# Tuning a nanobody against a PemK/MazF family toxin

The target is a type II toxin-antitoxin system PemK/MazF family toxin.

Target sequence: MKGDIVFVRFPYTDMTNAKPRPALVLHEEKDEVVLAYISSRVPIVPTKTDVLVLRSDSFFEATGLKRDSVIKLSVLATLKKWFIEGLFGEADGTLRHEINTKLALCYRL

Starting nanobody, numbered sequentially along its chain: QLQLVESGGGLVQAGGSMRLSCAASRNFSRDTVGWHRQAPGKQRELVAKIVLDFTFYADSVKGRFTISRDNTKNTVYLQMNSLKVEDTAVYYCAAIIVPGGRTYWGQGTQVTVSS

Predicted structure:
Amino acid sequence: MKGDIVFVRFPYTDMTNAKPRPALVLHEEKDEVVLAYISSRVPIVPTKTDVLVLRSDSFFEATGLKRDSVIKLSVLATLKKWFIEGLFGEADGTLRHEINTKLALCYRL
Amino acid sequence: QLQLVESGGGLVQAGGSMRLSCAASRNFSRDTVGWHRQAPGKQRELVAKIVLDFTFYADSVKGRFTISRDNTKNTVYLQMNSLKVEDTAVYYCAAIIVPGGRTYWGQGTQVTVSS
Repeated sequence: MKGDIVFVRFPYTDMTNAKPRPALVLHEEKDEVVLAYISSRVPIVPTKTDVLVLRSDSFFEATGLKRDSVIKLSVLATLKKWFIEGLFGEADGTLRHEINTKLALCYRL
Repeated sequence: QLQLVESGGGLVQAGGSMRLSCAASRNFSRDTVGWHRQAPGKQRELVAKIVLDFTFYADSVKGRFTISRDNTKNTVYLQMNSLKVEDTAVYYCAAIIVPGGRTYWGQGTQVTVSS
């Protein structure tokens, strides 16, 4: 499950969401997962915590994403596993390397 | 393409047991698989699903139904015990394929629980 891209119905958002949203699994506990948000709103100027996942990237197909996207490593949620509706795809080795590099930078104390 | 073929439905008395099977046309070890049901006049509802190594159950069936997957046979099962008249529905096998998350459905199998 770590490194998988899942689709999740977020229970505490104020906005009506008829579709589950993609998220990256960063960490797994017995009954919970730590997720990073994935957005199709790709910023003009990505922050240090943004990981771009573009249709032109070699790792895009494995993710199962449909559009240019950004993994927002600064936007984390811990959810019960039962909010996971299914598996969308995964981050491959190239994408995992970039994610791990940015995680180390973002959360180093 | 993924094809899903359900079997095992039919008529059963309340309190009885039944096992549904869903054969997949290819390996689905990373796909999300599950069972849904639709009673007359009601919306289709999730009964049980397997996401990787985790299982989830609707509250109405928890403790009575068990979902399992045999990846060597490309088959997912639903063991239904202590059946109630309220369990009467058409049961559908579903799989969400990796990558991309497209959902495939079986044709459905009728389960009828008589009192």

Every structure here, like every gain, loss or tie in binding, is a computational estimate rather than a measurement.

## The CDR2 and CDR3 surfaces

What does F56M + I96W + V98L do to the predicted strength of the complex?

Result: It weakens it greatly. In the starting design, binder F56 rests against target K81 and W82, binder V98 meets target L87, and binder I96 grazes target E85 and L87. The candidate cannot be placed reliably on the target, and no single change can be blamed. The starting design remains the incumbent, the best design so far.

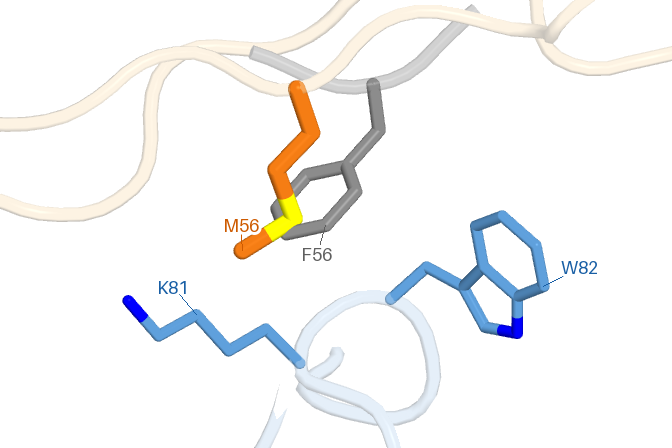
F56M beside target K81 and W82, with the old side chain gray, the new one orange and target residues blue. Dashes in these pictures mark polar contacts in a single prediction; the description keeps to bonds found in a majority of the models.

Is K49D + L52I + F56K an upgrade over the incumbent for predicted binding?

Result: No, it's a downgrade. Binder K49 hydrogen-bonds to the backbone of target I84 and E85, whereas D49 finds no lasting partner. Binder K56 trades aromatic packing for hydrogen bonds to the backbone of target W82 and I84, while I52 keeps leucine's contacts with target M1 and L87. Elsewhere, binder V51 gains target I84, and binder G100 loses its bond to target K66. The contacts make positions 49 and 56 the likelier culprits.

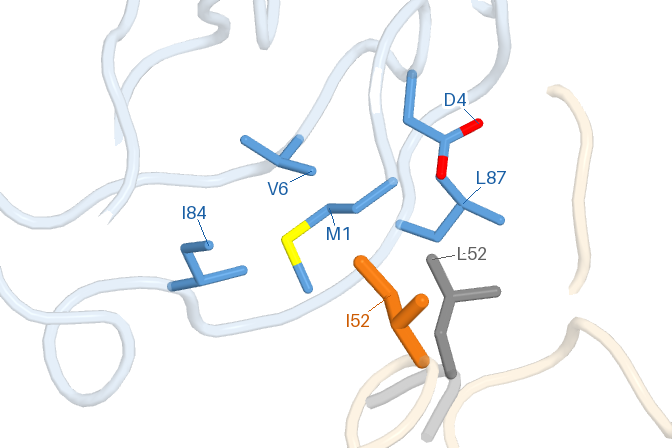
L52I among target M1, D4, V6, I84 and L87.

Is any binding penalty predicted from L52Y + D53Y + F54D?

Result: Yes, a heavy one. Replacing binder D53 removes a negative charge near target E28, but F54D introduces another where the phenyl ring lay against target M1, E28 and K81. Tyrosine also adds bulk where binder L52 met target M1 and L87. Repulsion and crowding are plausible, though no trustworthy complex emerges to show either.

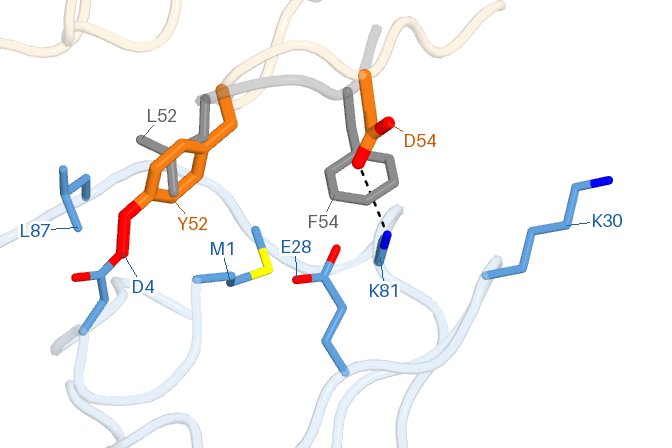
L52Y + F54D near target M1, E28, K81 and L87.

## CDR1 and the target strand from E85 to G89

If F28V were adopted, would it be worth keeping for predicted binding?

Result: Not especially; computed binding barely changes, and the incumbent stays. Neither residue at binder position 28 holds on to the target. The nanobody does shift: its R30 gains hydrogen bonds to the backbone of target L87 and F88 but loses a salt bridge to target D4. Binder T32 exchanges target G86 and L87 for a backbone bond to E85. These trades may roughly cancel.

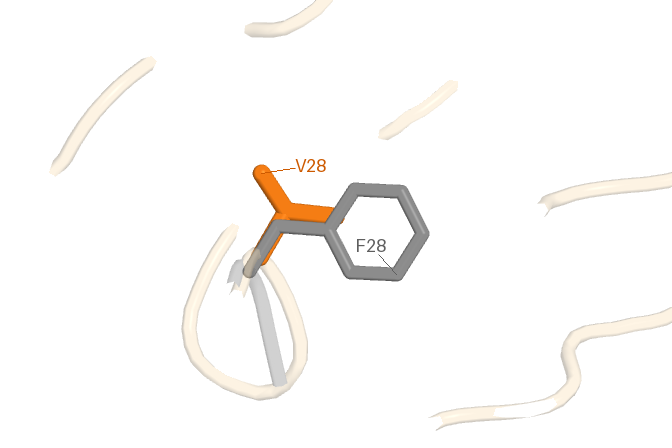
F28V, with the old binder laid onto the new pose and no target residue near enough to draw.

Might the T32S + G100D candidate be expected to bind the target more poorly?

Result: No; it is predicted to bind better and becomes the incumbent. Binder T32 touched target G86 and L87; in a shifted pose, the smaller S32 nestles against target E85 and hydrogen-bonds to it, including backbone to backbone. Binder D100 gives up glycine's bonds to target K66 and F88 and only brushes F7.

Binder R30 again swaps target D4 for the backbone of L87 and F88. Binder L46, in the framework, reaches target W82, while binder K49 releases target I84. Closer pairing with the target strand may explain the gain, but neither change can claim it alone.

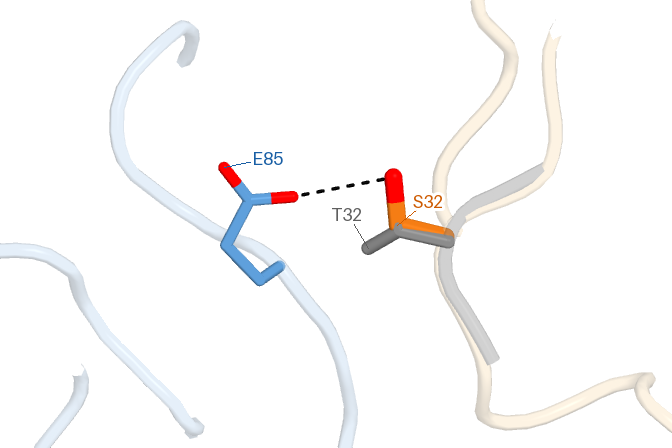
T32S beside target E85, with the old binder laid onto the new pose.

## Around target W82 and L87

Does F56Q retain, exceed or fall short of the incumbent's predicted binding?

Result: It falls short. Binder F56 covers target K81 and W82, but glutamine keeps only W82, and binder L46 and K49 both stop packing against that tryptophan. The phenyl ring seems to hold together a nonpolar cluster that a flexible amide cannot.

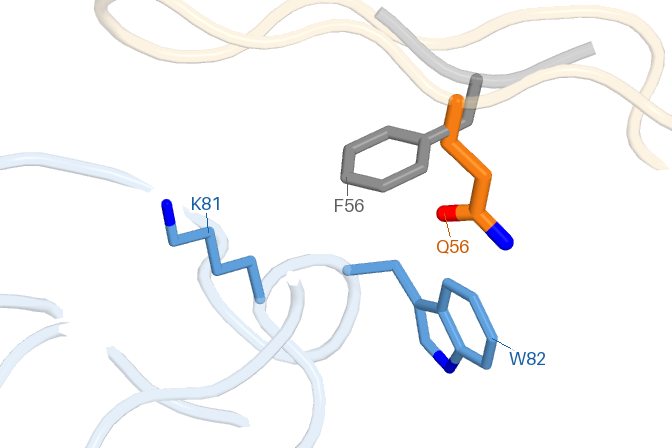
F56Q beside target K81 and W82.

What does R30G do to the modelled strength of the complex?

Result: It weakens it sharply. Binder G30 preserves the backbone pairing with target L87, but loses arginine's packing against that leucine and its hydrogen bond to the backbone of target F88. The long side chain apparently matters for both its nonpolar stem and its polar tip. Glycine may also loosen CDR1.

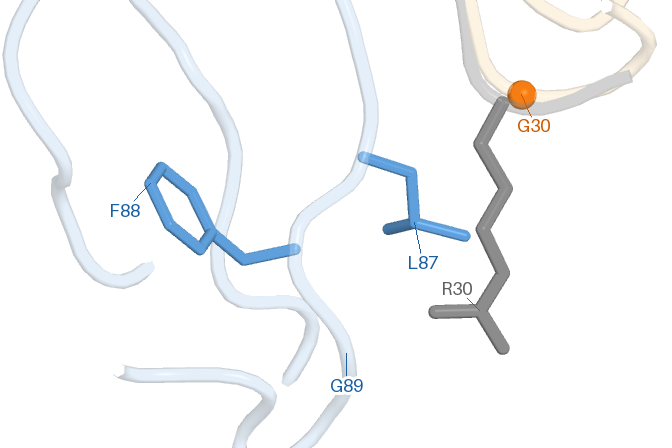
R30G beside target L87, F88 and G89.

## The patch at target M1 and K81

Is K49F + F54W + P99V an upgrade over the incumbent for computed binding?

Result: No, it's a steep downgrade, with no dependable bound arrangement. Binder K49 lies against target W82, hydrogen-bonds to its backbone and forms a salt bridge with target E85; phenylalanine can supply neither polar contact. Binder F54, on target M1 and K81, and binder P99, on target K66 and F88, are replaced too, so the damage cannot be apportioned.

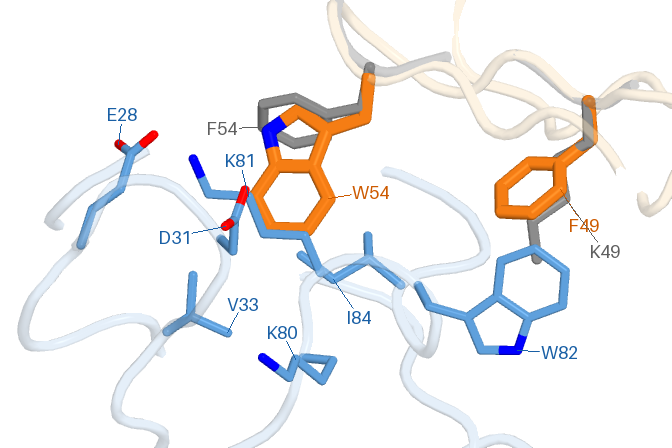
K49F + F54W laid onto the earlier design's pose, near target E28, K81, W82 and I84.

Is any binding penalty expected from D31N + F54N + G101A?

Result: Yes, a penalty is predicted. Small, polar N54 on the binder only skims target M1 and K81, where phenylalanine sat snugly. Binder position 31 stays at the margin near target E85, while binder A101 gains packing against target F7 and P20. Lost nonpolar contact at 54 is a reasonable suspect, although the extra contact at 101 need not be helpful.

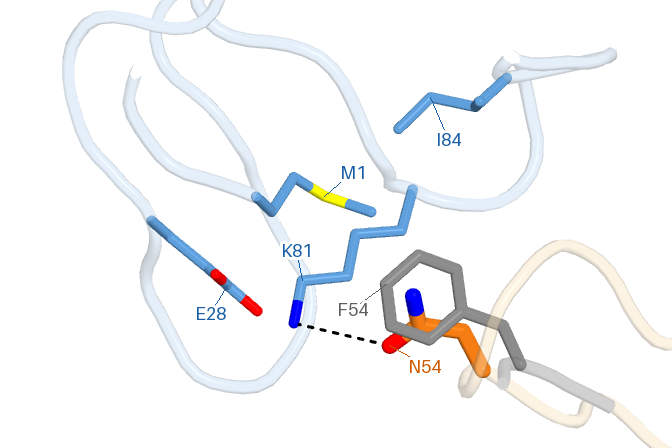
F54N near target M1, E28, K81 and I84.

If F54L were adopted, would the predictions make it worth keeping?

Result: Yes, predicted binding improves, and this candidate becomes the incumbent. Binder L54 meets target M1 and K81 just as phenylalanine did, so the contacts do not explain the gain. A smaller, branched hydrocarbon may simply fit better against methionine and the lysine stem.

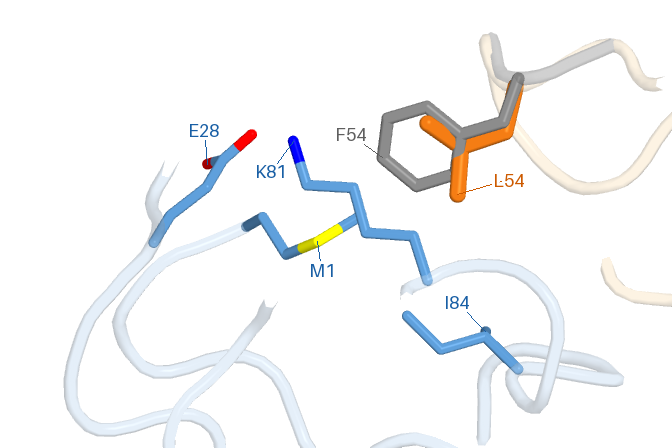
F54L near target M1, E28, K81 and I84.

## Around target E85, R9 and F7

Might the I96K + P99V candidate be expected to bind more poorly?

Result: Yes, far poorer binding is expected. Binder K96 turns isoleucine's packing against target E85 into a salt bridge, but sits near the positive target R9. Binder V99 loses proline's hold on target K66 and F88. Target E85 also loses a hydrogen bond from binder S32 and its salt bridge with binder K49, and binder V98 leaves target L87. The new ion pair apparently cannot repay these losses.

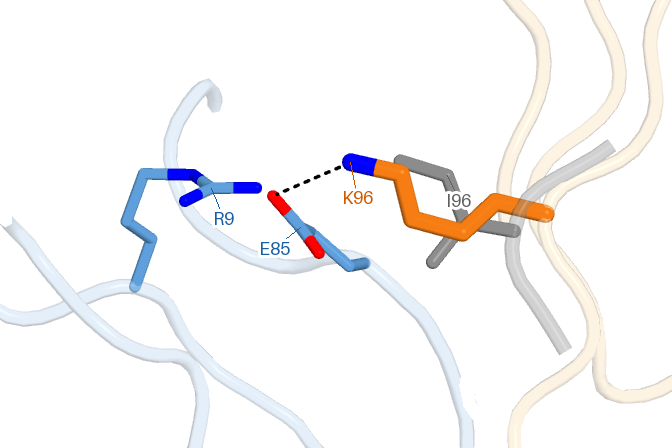
I96K with target R9 and E85.

Does S32R + L52I + I96L retain, exceed or fall short of the incumbent's modelled binding?

Result: It exceeds it, and all three changes carry forward. Binder R32 keeps the backbone pairing and packing with target E85 and adds a salt bridge to it, despite approaching the like charge of target R9. Binder I52 stays on target L87, while L96 moves its packing from target E85 to F7, a more natural partner for a hydrocarbon. The salt bridge and the new packing could both contribute, but neither is tested alone.

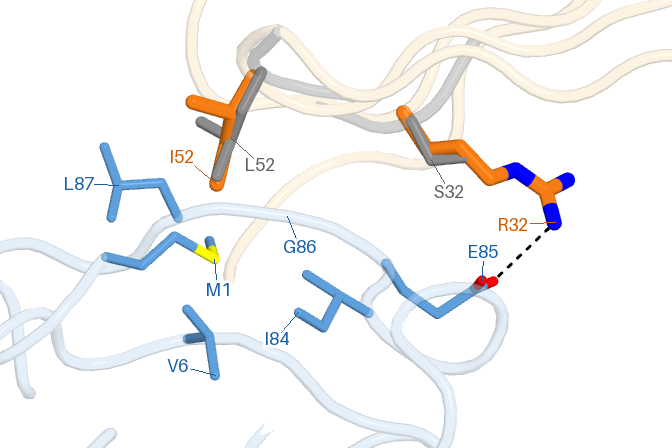
S32R + L52I near target M1, V6, I84, E85, G86 and L87.

What does D100N do to the computed strength of the complex?

Result: Nothing notable, so the incumbent keeps D100. Aspartate and asparagine at this binder position both make only glancing contact with target F7, which suggests that the negative charge matters little here.

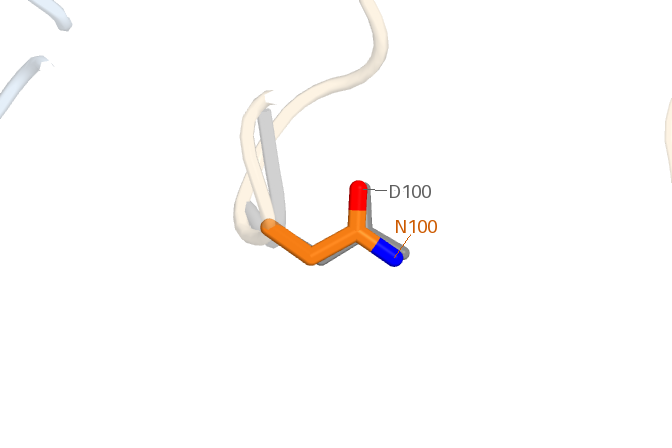
D100N, with no target residue close enough to draw.

Is R32T + I52L a predicted upgrade over the incumbent for binding?

Result: No, it's a major downgrade, and the candidate finds no convincing position on the target. Threonine cannot reproduce the salt bridge from binder R32 to target E85, and leucine alters the shape that binder position 52 presents to target L87. Yet both residues contacted the target in the starting design, so their effect probably depends on the other changes adopted since.

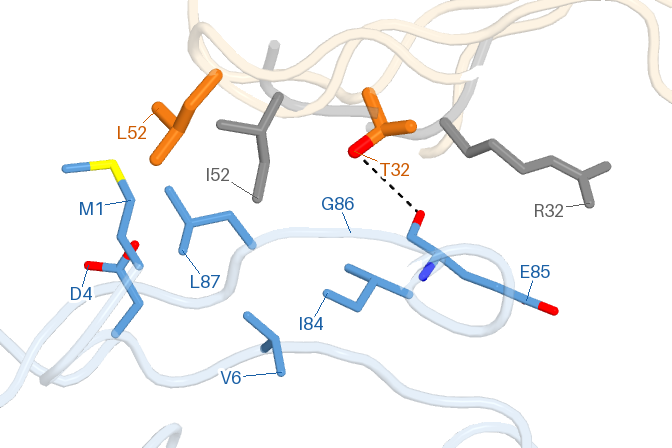
R32T + I52L near target M1, I84, E85, G86 and L87.

## The CDR3 tip and the CDR2 contacts at target I84 and L87

Does G101R carry any predicted binding penalty?

Result: Yes, a large one. Binder G101 hardly reaches target F7. Arginine presses against target F7 and K19 and hydrogen-bonds to the backbone of target P20, but brings its positive charge close to that lysine. Binder R30 also loses its packing with target L87, as does binder L96 with target F7. Repulsion and bulk may be unsettling more valuable contacts.

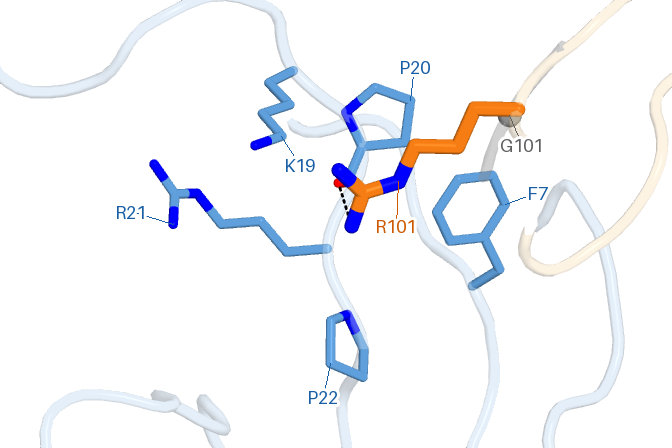
G101R near target F7, K19, P20, R21 and P22.

If I52F + D100Y + G101V were adopted, would it be worth keeping for binding?

Result: No, predicted binding declines severely. Every change adds bulk: at binder I52, which sits against target L87, and at binder D100 and G101, which lie at the fringe of target F7. Crowding is possible, but the modelled complex is too uncertain to locate the trouble.

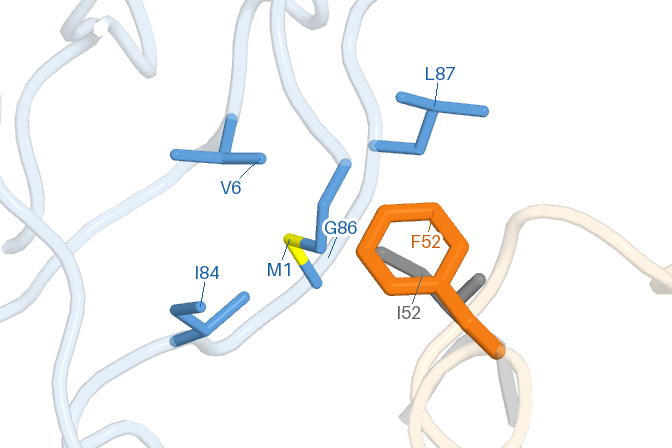
I52F among target M1, V6, I84, G86 and L87.

Might the P99L candidate be expected to bind the target more poorly?

Result: Yes, poorer binding is expected. The ring of binder P99 rests against target K66 and F88, whereas L99 offers only a backbone hydrogen bond to K66. Valine also lost this packing in an earlier candidate, suggesting that proline's shape and rigidity matter beyond its nonpolar character.

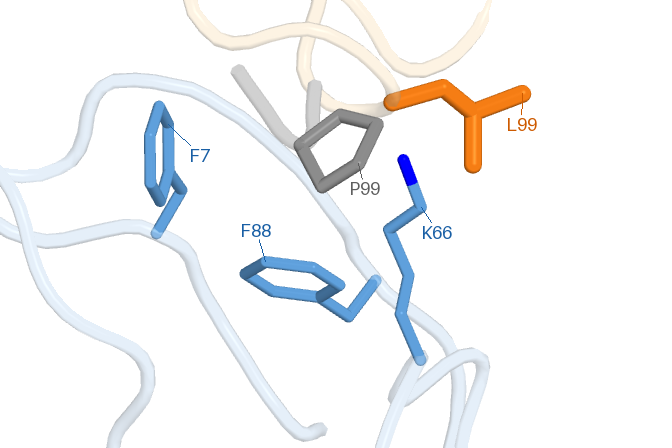
P99L near target F7, K66 and F88.

Does V51I retain, exceed or fall short of the incumbent's predicted binding?

Result: It falls far short, and the incumbent stands. Binder V51 tucks against target I84 and E85, but with isoleucine no credible binding geometry emerges. There may be no room for even one more carbon, though there are no new contacts to confirm this.

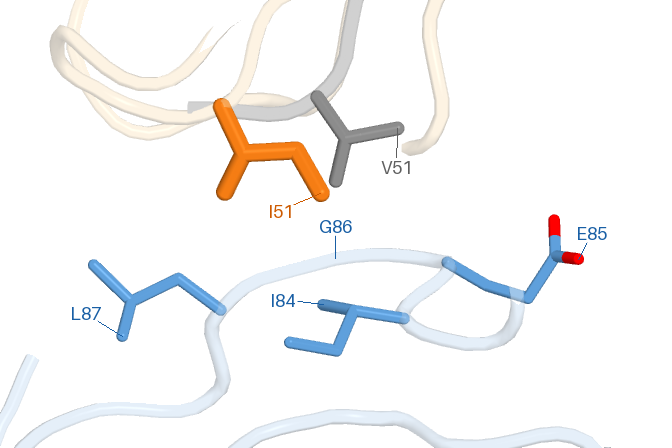
V51I beside target I84, E85, G86 and L87.

## What this target wants from a binder

The best design overall carries T32R + L52I + F54L + I96L + G100D. Its interface is modelled with confidence, and it is predicted to bind far better than the starting nanobody.

Final sequence: QLQLVESGGGLVQAGGSMRLSCAASRNFSRDRVGWHRQAPGKQRELVAKIVIDLTFYADSVKGRFTISRDNTKNTVYLQMNSLKVEDTAVYYCAALIVPDGRTYWGQGTQVTVSS

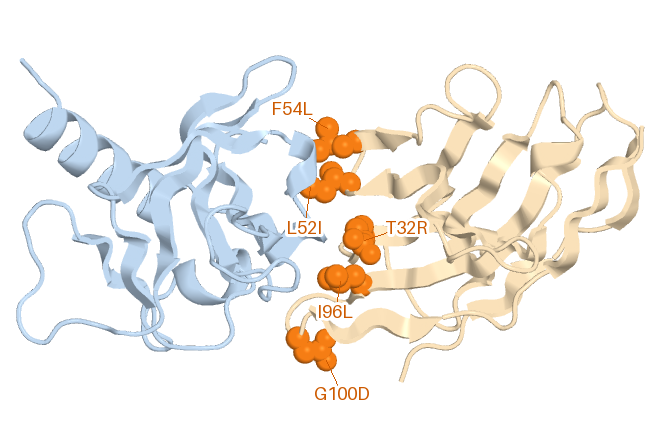
The whole final complex, with the target pale blue, the binder pale orange and side chains that differ from the start as orange spheres.

The predictions favor a binder that pairs its CDR1 backbone with the target strand at E85 and L87. Arginine suits both binder positions 30 and 32, providing a long stem for packing and a tip for polar bonds. Binder K49 joins R32 in countering the charge of target E85 and also engages target W82.

Around that strand, they favor closely fitted nonpolar side chains on the binder: V51 against target I84 and E85, I52 against target L87, L54 against target M1 and K81, and aromatic F56 with framework L46 around target W82. In CDR3, binder L96 and V98 cover target F7, while rigid P99 meets target K66 and F88.

They disfavor removing the side chain at binder position 30, enlarging V51, replacing P99, or placing arginine at 101 or glutamine at 56. Polar residues at 54 and replacements for K49 also fare poorly, though only ever alongside other changes. Binder positions 28 and 100 tolerate valine and asparagine, respectively. Added bulk and extra contacts are no promise of better predicted binding, particularly when existing packing is lost in exchange.